Design review: a minibinder against a glutaredoxin-like protein

The site on this glutaredoxin-like protein posed a problem of mixed chemistry. Phenylalanine and methionine side chains lay along a strand, bordered by lysines, arginines, histidines and an aspartate. A binder had to cover a greasy surface while accommodating polar neighbors that are costly to pull away from water.

Target sequence: MLQLIFDQKARSSGLLMIKRFFLSQRERPVLTLFTKNPCPLCDEAKKTLAPYMDRFVLEQVDITQPENAAWYDRYKYDIPVFHLNGQFLMMHRVNIKTLEKHLGKLEQQHK

Starting binder, 65 residues: QTIEAAFREMYRLAAENDFDEVQRVAREYVRNGGDLGDMLNALEQLGDEMPEKEAEFDAIIAALQ

Folding the sequences together gives this model.
């Protein structure tokens, strides 16, 4: 009786922790880098981002491609530009303080 | 006005210590339908880049909310 109750509570707690872990892994935020070729500032930004690559999915948008003409018109003087989950985050360079703050907020929310 | 243009203008105004104008630009952006979250992110980054002026940016952030 007591052993079965203990096992039920342990399994329930472990399953909840496993579910939260899987949801967190599947729900990593998307960091979008608006870039072009060549873009030395964009290359430096990617080097600065390298230690954080496990905390987000990097999406790169080449604004010079024909399908991105609207992005080119908007961002051509401001690259690199970064969005986090589709919302503007920072531009011109990576601000690590800003990045860590917003990643931390999202990670705490358990999306 | 785009958030990128607003950021650029607020950077220039803040470098000149014209925080009344920084606040005006921020309010106009939101009043004209700009996303408040984008503006708050922009003001936060400006404070991080100009840490000696962070209190001024924090005051504007509070005033927008």
């Amino acid at each position: 009786m007591l052993q079965l109750i203990f096992d039920q509570k342990a399994r329930s707690s472990g399953l909840l922790m496993i579910k939260r872990f899987f949801l967190s892994q599947r729900e990593r935020p998307v960091l979008t880098l608006f870039t072009k070729n060549p873009c030395p500032l964009c290359d430096e930004a990617k080097k600065t981002l390298a230690p954080y690559m496990d905390r987000f999915v990097l999406e790169q948008v080449d604004i010079t491609q024909p399908e991105n003409a609207a992005w080119y018109d908007r961002y051509k003087y401001d690259i690199p530009v970064f969005h986090l989950n589709g919302q503007f985050l920072m531009m011109h360079r990576v601000n690590i303080k800003t990045l860590e703050k917003h990643l931390g907020k999202l990670e705490q929310q358990h999306k | 006005q785009t958030i990128e243009a607003a950021f650029r203008e607020m950077y220039r105004l803040a470098a000149e210590n014209d925080f009344d104008e920084v606040q005006r630009v921020a309010r106009e952006y939101v009043r004209n339908g700009g996303d408040l979250g984008d503006m708050l992110n922009a003001l936060e980054q400006l404070g991080d880049e100009m840490p000696e002026k962070e209190a001024e940016f924090d005051a504007i952030i509070a005033a927008l909310q």

All structures and outcomes here were computed rather than measured, so every effect on binding is a prediction.

In the starting model, the binder's first helix set I3 against target F88 and F7 against target M91, while E4 and R8 formed salt bridges with target R74 and D78. On its third helix, D38 and N41 hydrogen-bonded to the backbone of target F88, Q45 lay against target M90, and E44, D48 and E49 paired with target K101, K97 and R93. Each design was made from, and ranked against, the best one so far, called the template. Mutations always refer to the binder.

1. Our model estimated that N41D+Q45L greatly boosted binding. On the third helix, L45 kept the glutamine's contact with target M90 and also reached N95 and T98, plausibly burying more nonpolar surface. D41 gave up the backbone hydrogen bond to target F88, retained H102 and formed a salt bridge with K101. The binder shifted, bringing its Y11 against target H92. This comparison could not divide the credit, and both mutations entered the template.

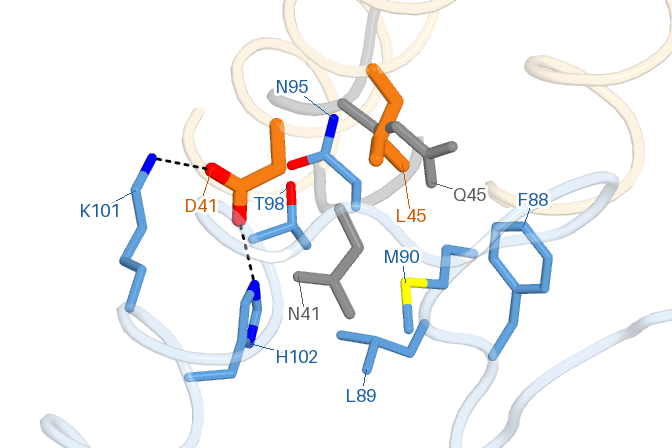
N41D+Q45L near target F88, M90, T98, K101 and H102, with old side chains in gray, new ones in orange and target residues in blue. In every panel, a dashed line is a polar contact in that particular model; some don't hold up in repeat predictions, and the text doesn't count them.

2. Versus the template, Y11T+D48A was predicted to bind far worse. Y11 had rested on target H92, and D48 had engaged target N95 and K97 through a hydrogen bond and a salt bridge. No reliable complex emerged, and the loss of the ring, the charge or both could have been responsible.

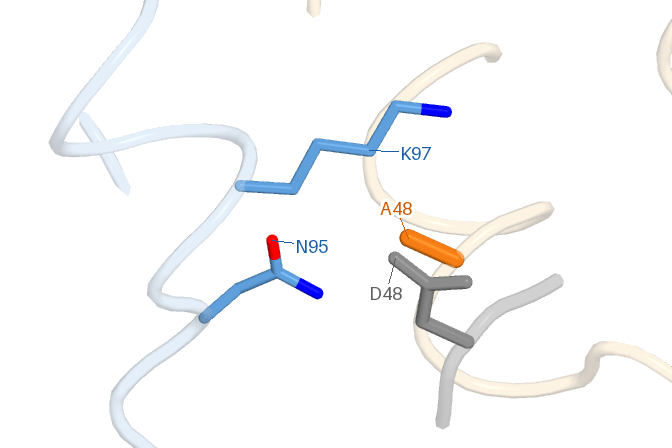
D48A beside target N95 and K97.

3. The E4I+D48R design versus the template: the variant bound far more weakly in the model. Isoleucine could not reproduce the polar bonds from E4 to target R74 and Y75, and arginine put a positive charge where D48 had paired with target K97. Repulsion was a plausible contributor, but the binder could not be placed with confidence and neither mutation was isolated.

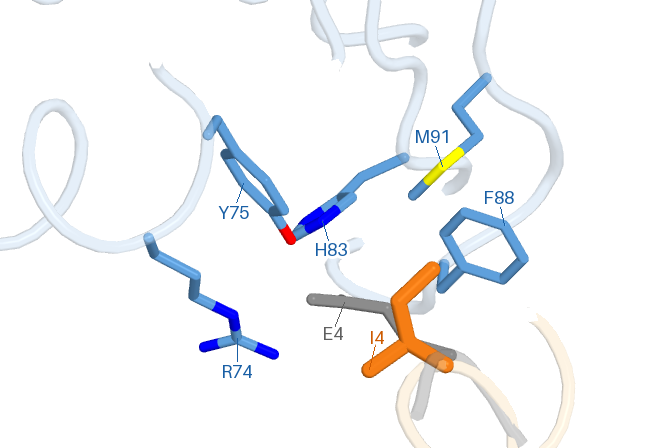
E4I overlaid on the template's pose, near target R74, Y75 and F88.

4. The I3V+R8L design was expected to lose much of its affinity for the target. On the first helix, I3 had only grazed target F88, whereas R8 had formed a salt bridge with target D78. Removing that charge pair seemed the likelier cause, although there was no dependable structure to confirm it.

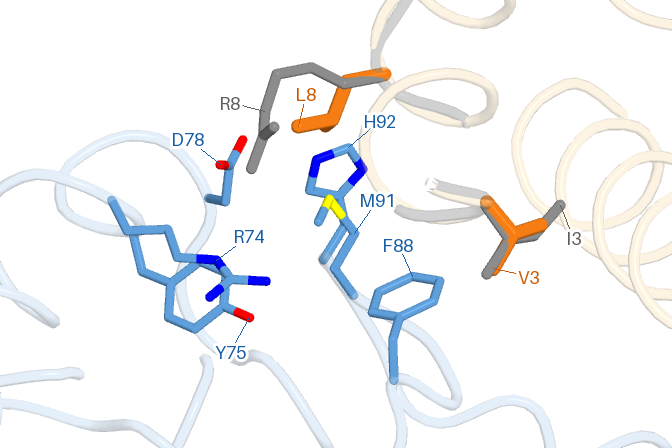
I3V+R8L overlaid on the template's pose, near target D78, F88 and M91.

5. Consider F7G, which sharply worsened predicted binding. The ring of F7 had lain against target F88 and M91, and without it the model found no convincing arrangement. Glycine probably left that hydrophobic patch uncovered, and its flexibility may also have loosened the first helix.

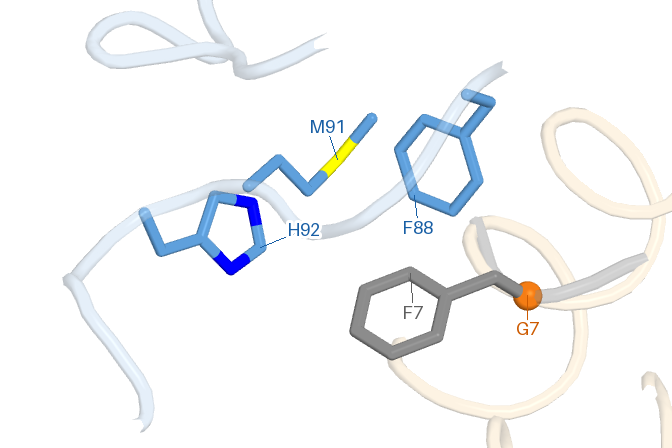
F7G overlaid on the template's pose, beside target F88, M91 and H92.

6. Our model estimated that Y11T alone greatly diminished binding. Tyrosine had reached target H92, but the shorter threonine made no lasting contact. Binder E49 also lost its hydrogen bond to that histidine, and a new contact between binder I3 and target F88 evidently did not compensate. In this pose, the H92 loop appeared to need a partner with an aromatic ring's reach.

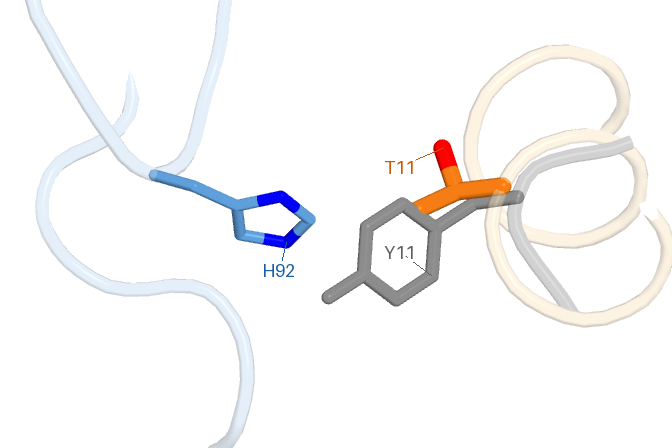
Y11T beside target H92.

7. Versus the template, E44R+L45R was computed to bind far worse. E44 had paired with target K101, and L45 had covered target M90, N95 and T98. The docking became uncertain, presumably because one arginine faced a lysine, the other brought charge to a packed surface, or both.

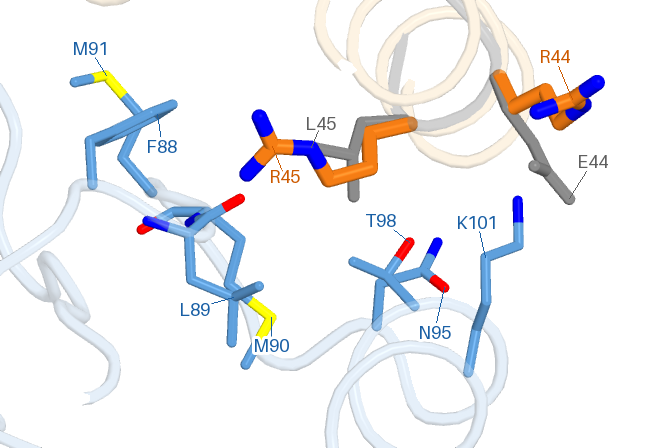
E44R+L45R overlaid on the template's pose, near target M90, N95, T98 and K101.

8. For E4L against the template, the prediction was much weaker binding. Glutamate had bonded to target R74 and Y75 while resting against Y75 and F88. Leucine gave no trustworthy complex. A bulky, branched side chain may have fitted this spot poorly while offering no polar bonds in return.

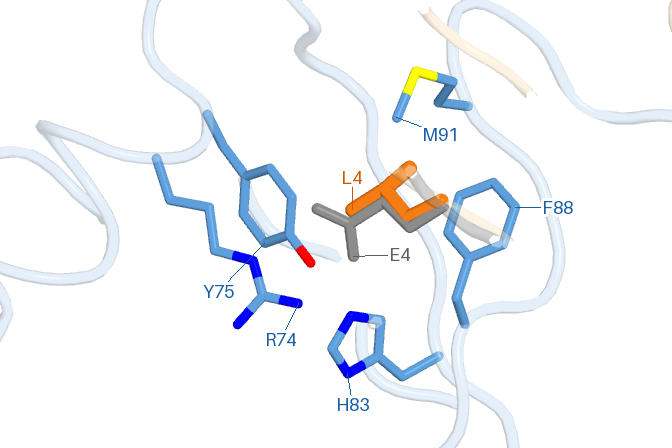
E4L overlaid on the template's pose, among target R74, Y75, F88 and M91.

9. The E49W design was predicted to suffer a large loss of affinity. From the third helix, E49 had hydrogen-bonded to target H92 and leaned against H92 and R93. The tryptophan variant could not be positioned reliably, which suggested that this polar loop suited a flexible acid better than a large ring.

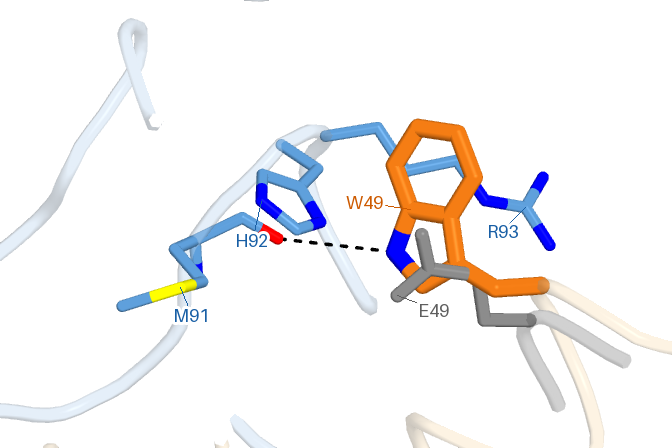
E49W beside target M91, H92 and R93.

10. Consider E49L, which also made modeled binding much worse. Leucine is far smaller than tryptophan, yet it too left the binder without a clear placement. Bulk alone was therefore an unlikely explanation. Both replacements removed a negative charge near target R93 and a hydrogen-bond partner for target H92, which may have mattered more.

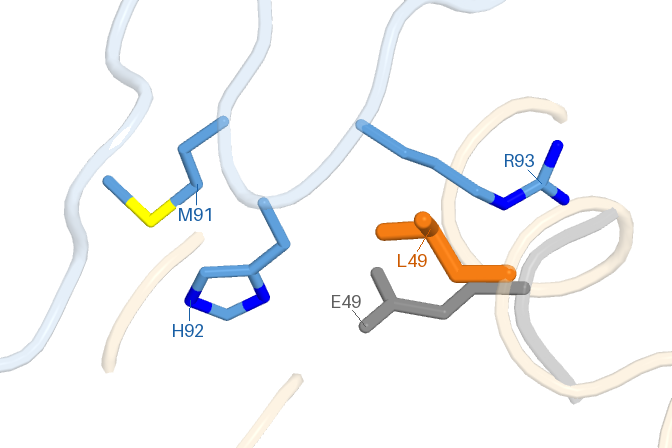
E49L beside target M91, H92 and R93.

11. Our model estimated that E4A+R27E boosted binding. A4 still nestled against target Y75 and F88 despite losing the glutamate's polar bonds, while position 27, on the second helix, had no steady target contact before or after. Binder I3 gained contact with target F88 and binder D41 paired with target K105, though the third helix lost contacts with target H92, N95 and T98. Set beside E4L, this suggested that a small residue fitted position 4, but R27E could have helped by making the binder more negative toward a basic site. Both mutations were carried forward.

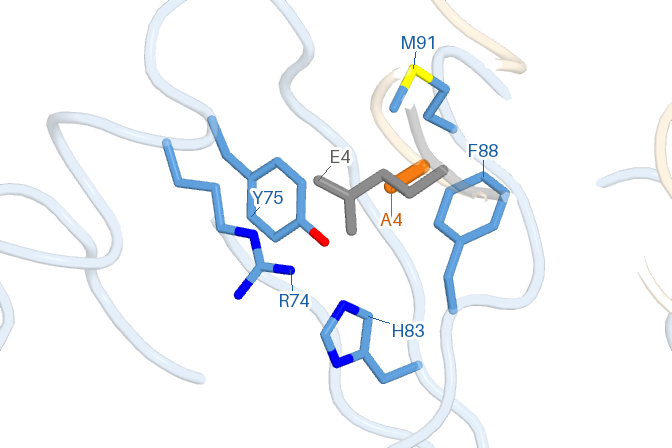
E4A among target R74, Y75, F88 and M91.

12. Versus the new template, T2W was expected to bind far worse. T2, just ahead of the first helix, had only brushed target R74, so lost contacts did not explain the result. Tryptophan may have crowded this edge of the site, but the modeled complex was too uncertain to tell.

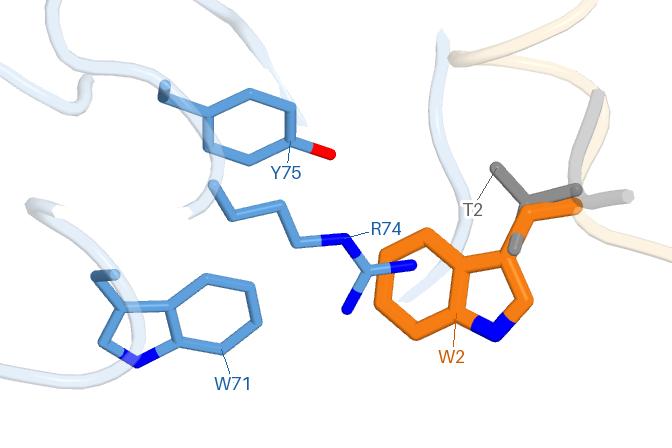
T2W overlaid on the template's pose, near target W71, R74 and Y75.

13. The E44W design versus the template: its computed binding was far weaker. E44 had formed salt bridges with both K97 and K101 of the target. A neutral ring could replace neither, which probably explained why no well-defined complex appeared.

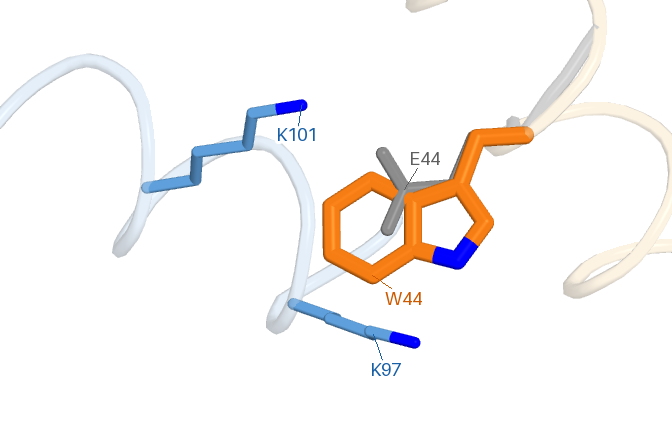
E44W overlaid on the template's pose, beside target K97 and K101.

14. The D41N design was predicted to gain a great deal of affinity. Restoring the starting asparagine traded the aspartate's links to target K101, H102 and K105 for packing against F88 and a hydrogen bond to its backbone. Unlike a charged aspartate, an amide can donate a hydrogen bond, which may have suited this strand. The binder shifted, with A4 and F7 leaving target F88, A4 meeting target D78 and M91, and T2 settling on target R74. This design became the template. In hindsight, Q45L had probably driven the gain in design 1, although the backgrounds differed.

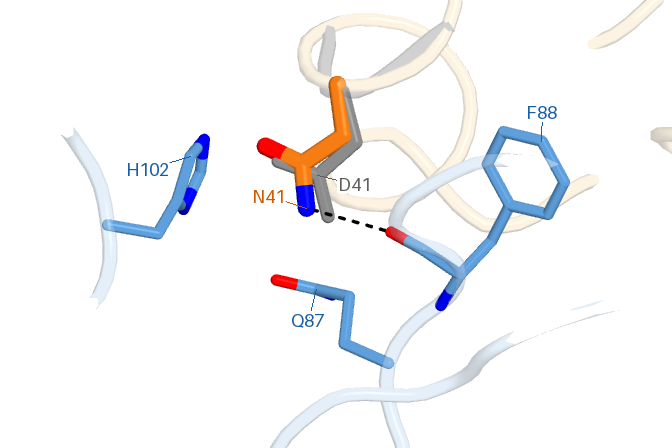
D41N near target Q87, F88 and H102, with the previous binder overlaid on the new pose.

15. Consider R8K+L45I, which markedly worsened predicted binding. K8 preserved the salt bridge to target D78 and touched M91. I45 kept target F88 and T98 but exchanged M90 and N95 for L89, and binder N41 and E44 lost their packing against target F88 and K101. Branching closer to the backbone may have seated the third helix less well, though the lysine's share was unknown.

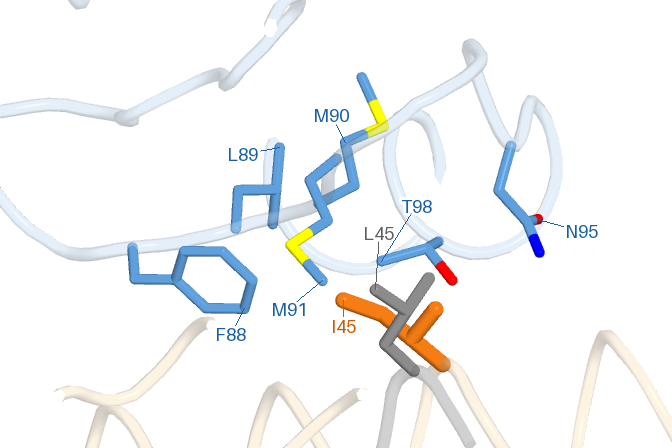
L45I among target F88, L89, M90, N95 and T98.

16. Our model estimated that A4I+D48N diminished binding. I4 touched the same target residues as alanine had, namely Y75, D78 and M91. N48 kept the hydrogen bond to target T98 but lost the salt bridges to K97 and K101. Binder E49 gained a salt bridge with target R93, while packing was lost at binder T2, R8 and N41. Either the missing charge or the added bulk could have caused the decline.

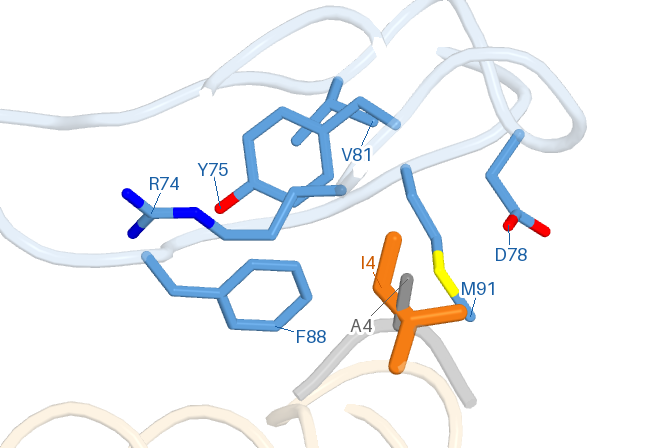
A4I among target Y75, D78, F88 and M91.

17. Versus the template, F7I+D38P bound far worse in the model. I7 touched target F88 as well as M91, and P38 lay against target Q87 and F88, but the hydrogen bond from D38 to the F88 backbone disappeared. Binder N41 and A42 also stopped packing against that residue, despite new hydrogen bonds elsewhere. Proline may have disturbed the third helix's seat on the strand, and losing the ring at position 7 may have added to the cost.

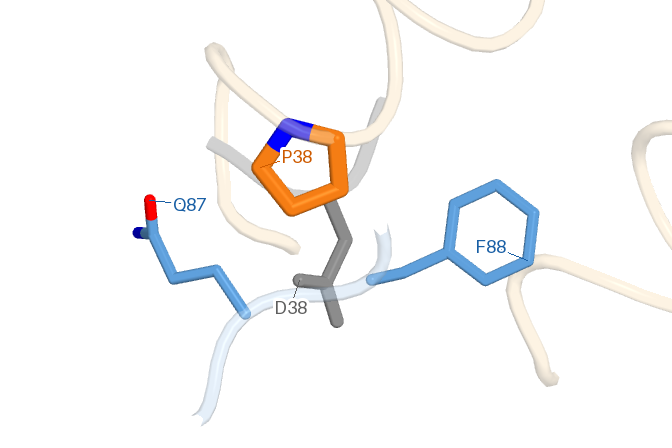
D38P beside target Q87 and F88.

18. For R8L+E49I against the template, the model indicated far weaker binding. R8 had both packed and paired with target D78, whereas E49 now only skimmed target R93 and N95. No credible docking remained. Both designs containing R8L fared badly, which pointed toward the salt bridge, but each carried a second mutation.

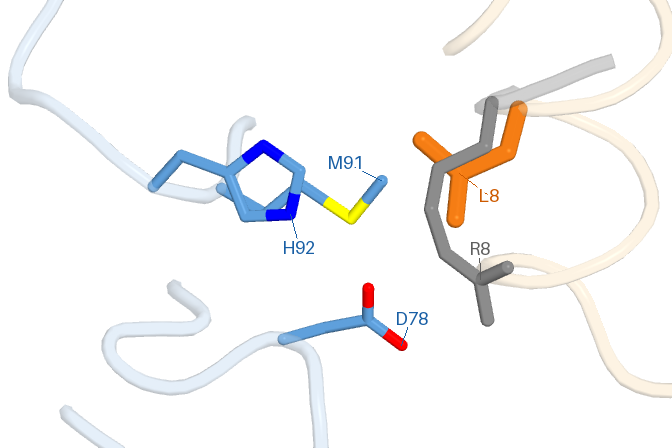
R8L near target D78, M91 and H92.

19. The A42R+E49L design was expected to lose affinity heavily. A42 had sat directly against target F88, where arginine probably lacked room, although the variant gave no dependable structure to inspect. E49 had only marginal contacts, but E49L had been damaging alone in an earlier template, so the loss could not be assigned to A42R.

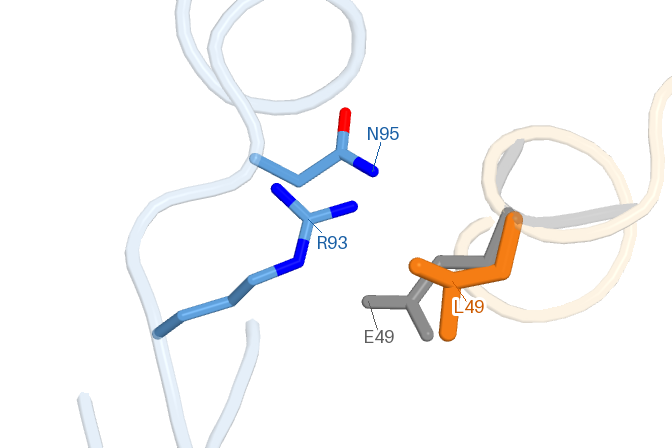
E49L overlaid on the template's pose, near target R93 and N95.

Design 14 was the best overall. It differed from the start by E4A+R27E+Q45L, was predicted to bind far better, and had a confidently modeled interface.

Final sequence: QTIAAAFREMYRLAAENDFDEVQRVAEEYVRNGGDLGDMLNALELLGDEMPEKEAEFDAIIAALQ

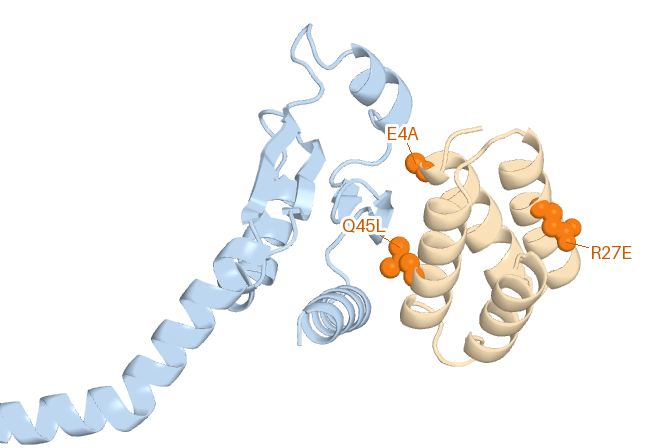
The whole final complex, with the target in pale blue, the binder in pale orange and the side chains changed by E4A+R27E+Q45L as orange spheres.

The predictions favored a binder that covered target F88, M90 and M91 with closely fitting nonpolar side chains: phenylalanine at 7 and leucine at 45, supported by I3 and small alanines at 4 and 42. They also favored hydrogen bonds from binder D38 and N41 to the backbone of target F88, with the neutral amide at 41 outranking an acid that made salt bridges.

Around that center, the preferred charges complemented the target's: acids at 44 and 48 facing target K97 and K101, and arginine at 8 facing target D78. The evidence for positions 8, 38, 42, 45 and 48 came only from paired mutations, and the contribution of binder E27 remained unresolved. Tyrosine at 11 and glutamate at 49 mattered near target H92 in an earlier pose and seemed worth retaining, although neither made a firm contact in the final one. The predictions argued against glycine at 7, leucine at 4, tryptophan at 2 or 44 and hydrophobic residues at 49, and less directly against proline at 38 or new arginines on the binding face of the third helix.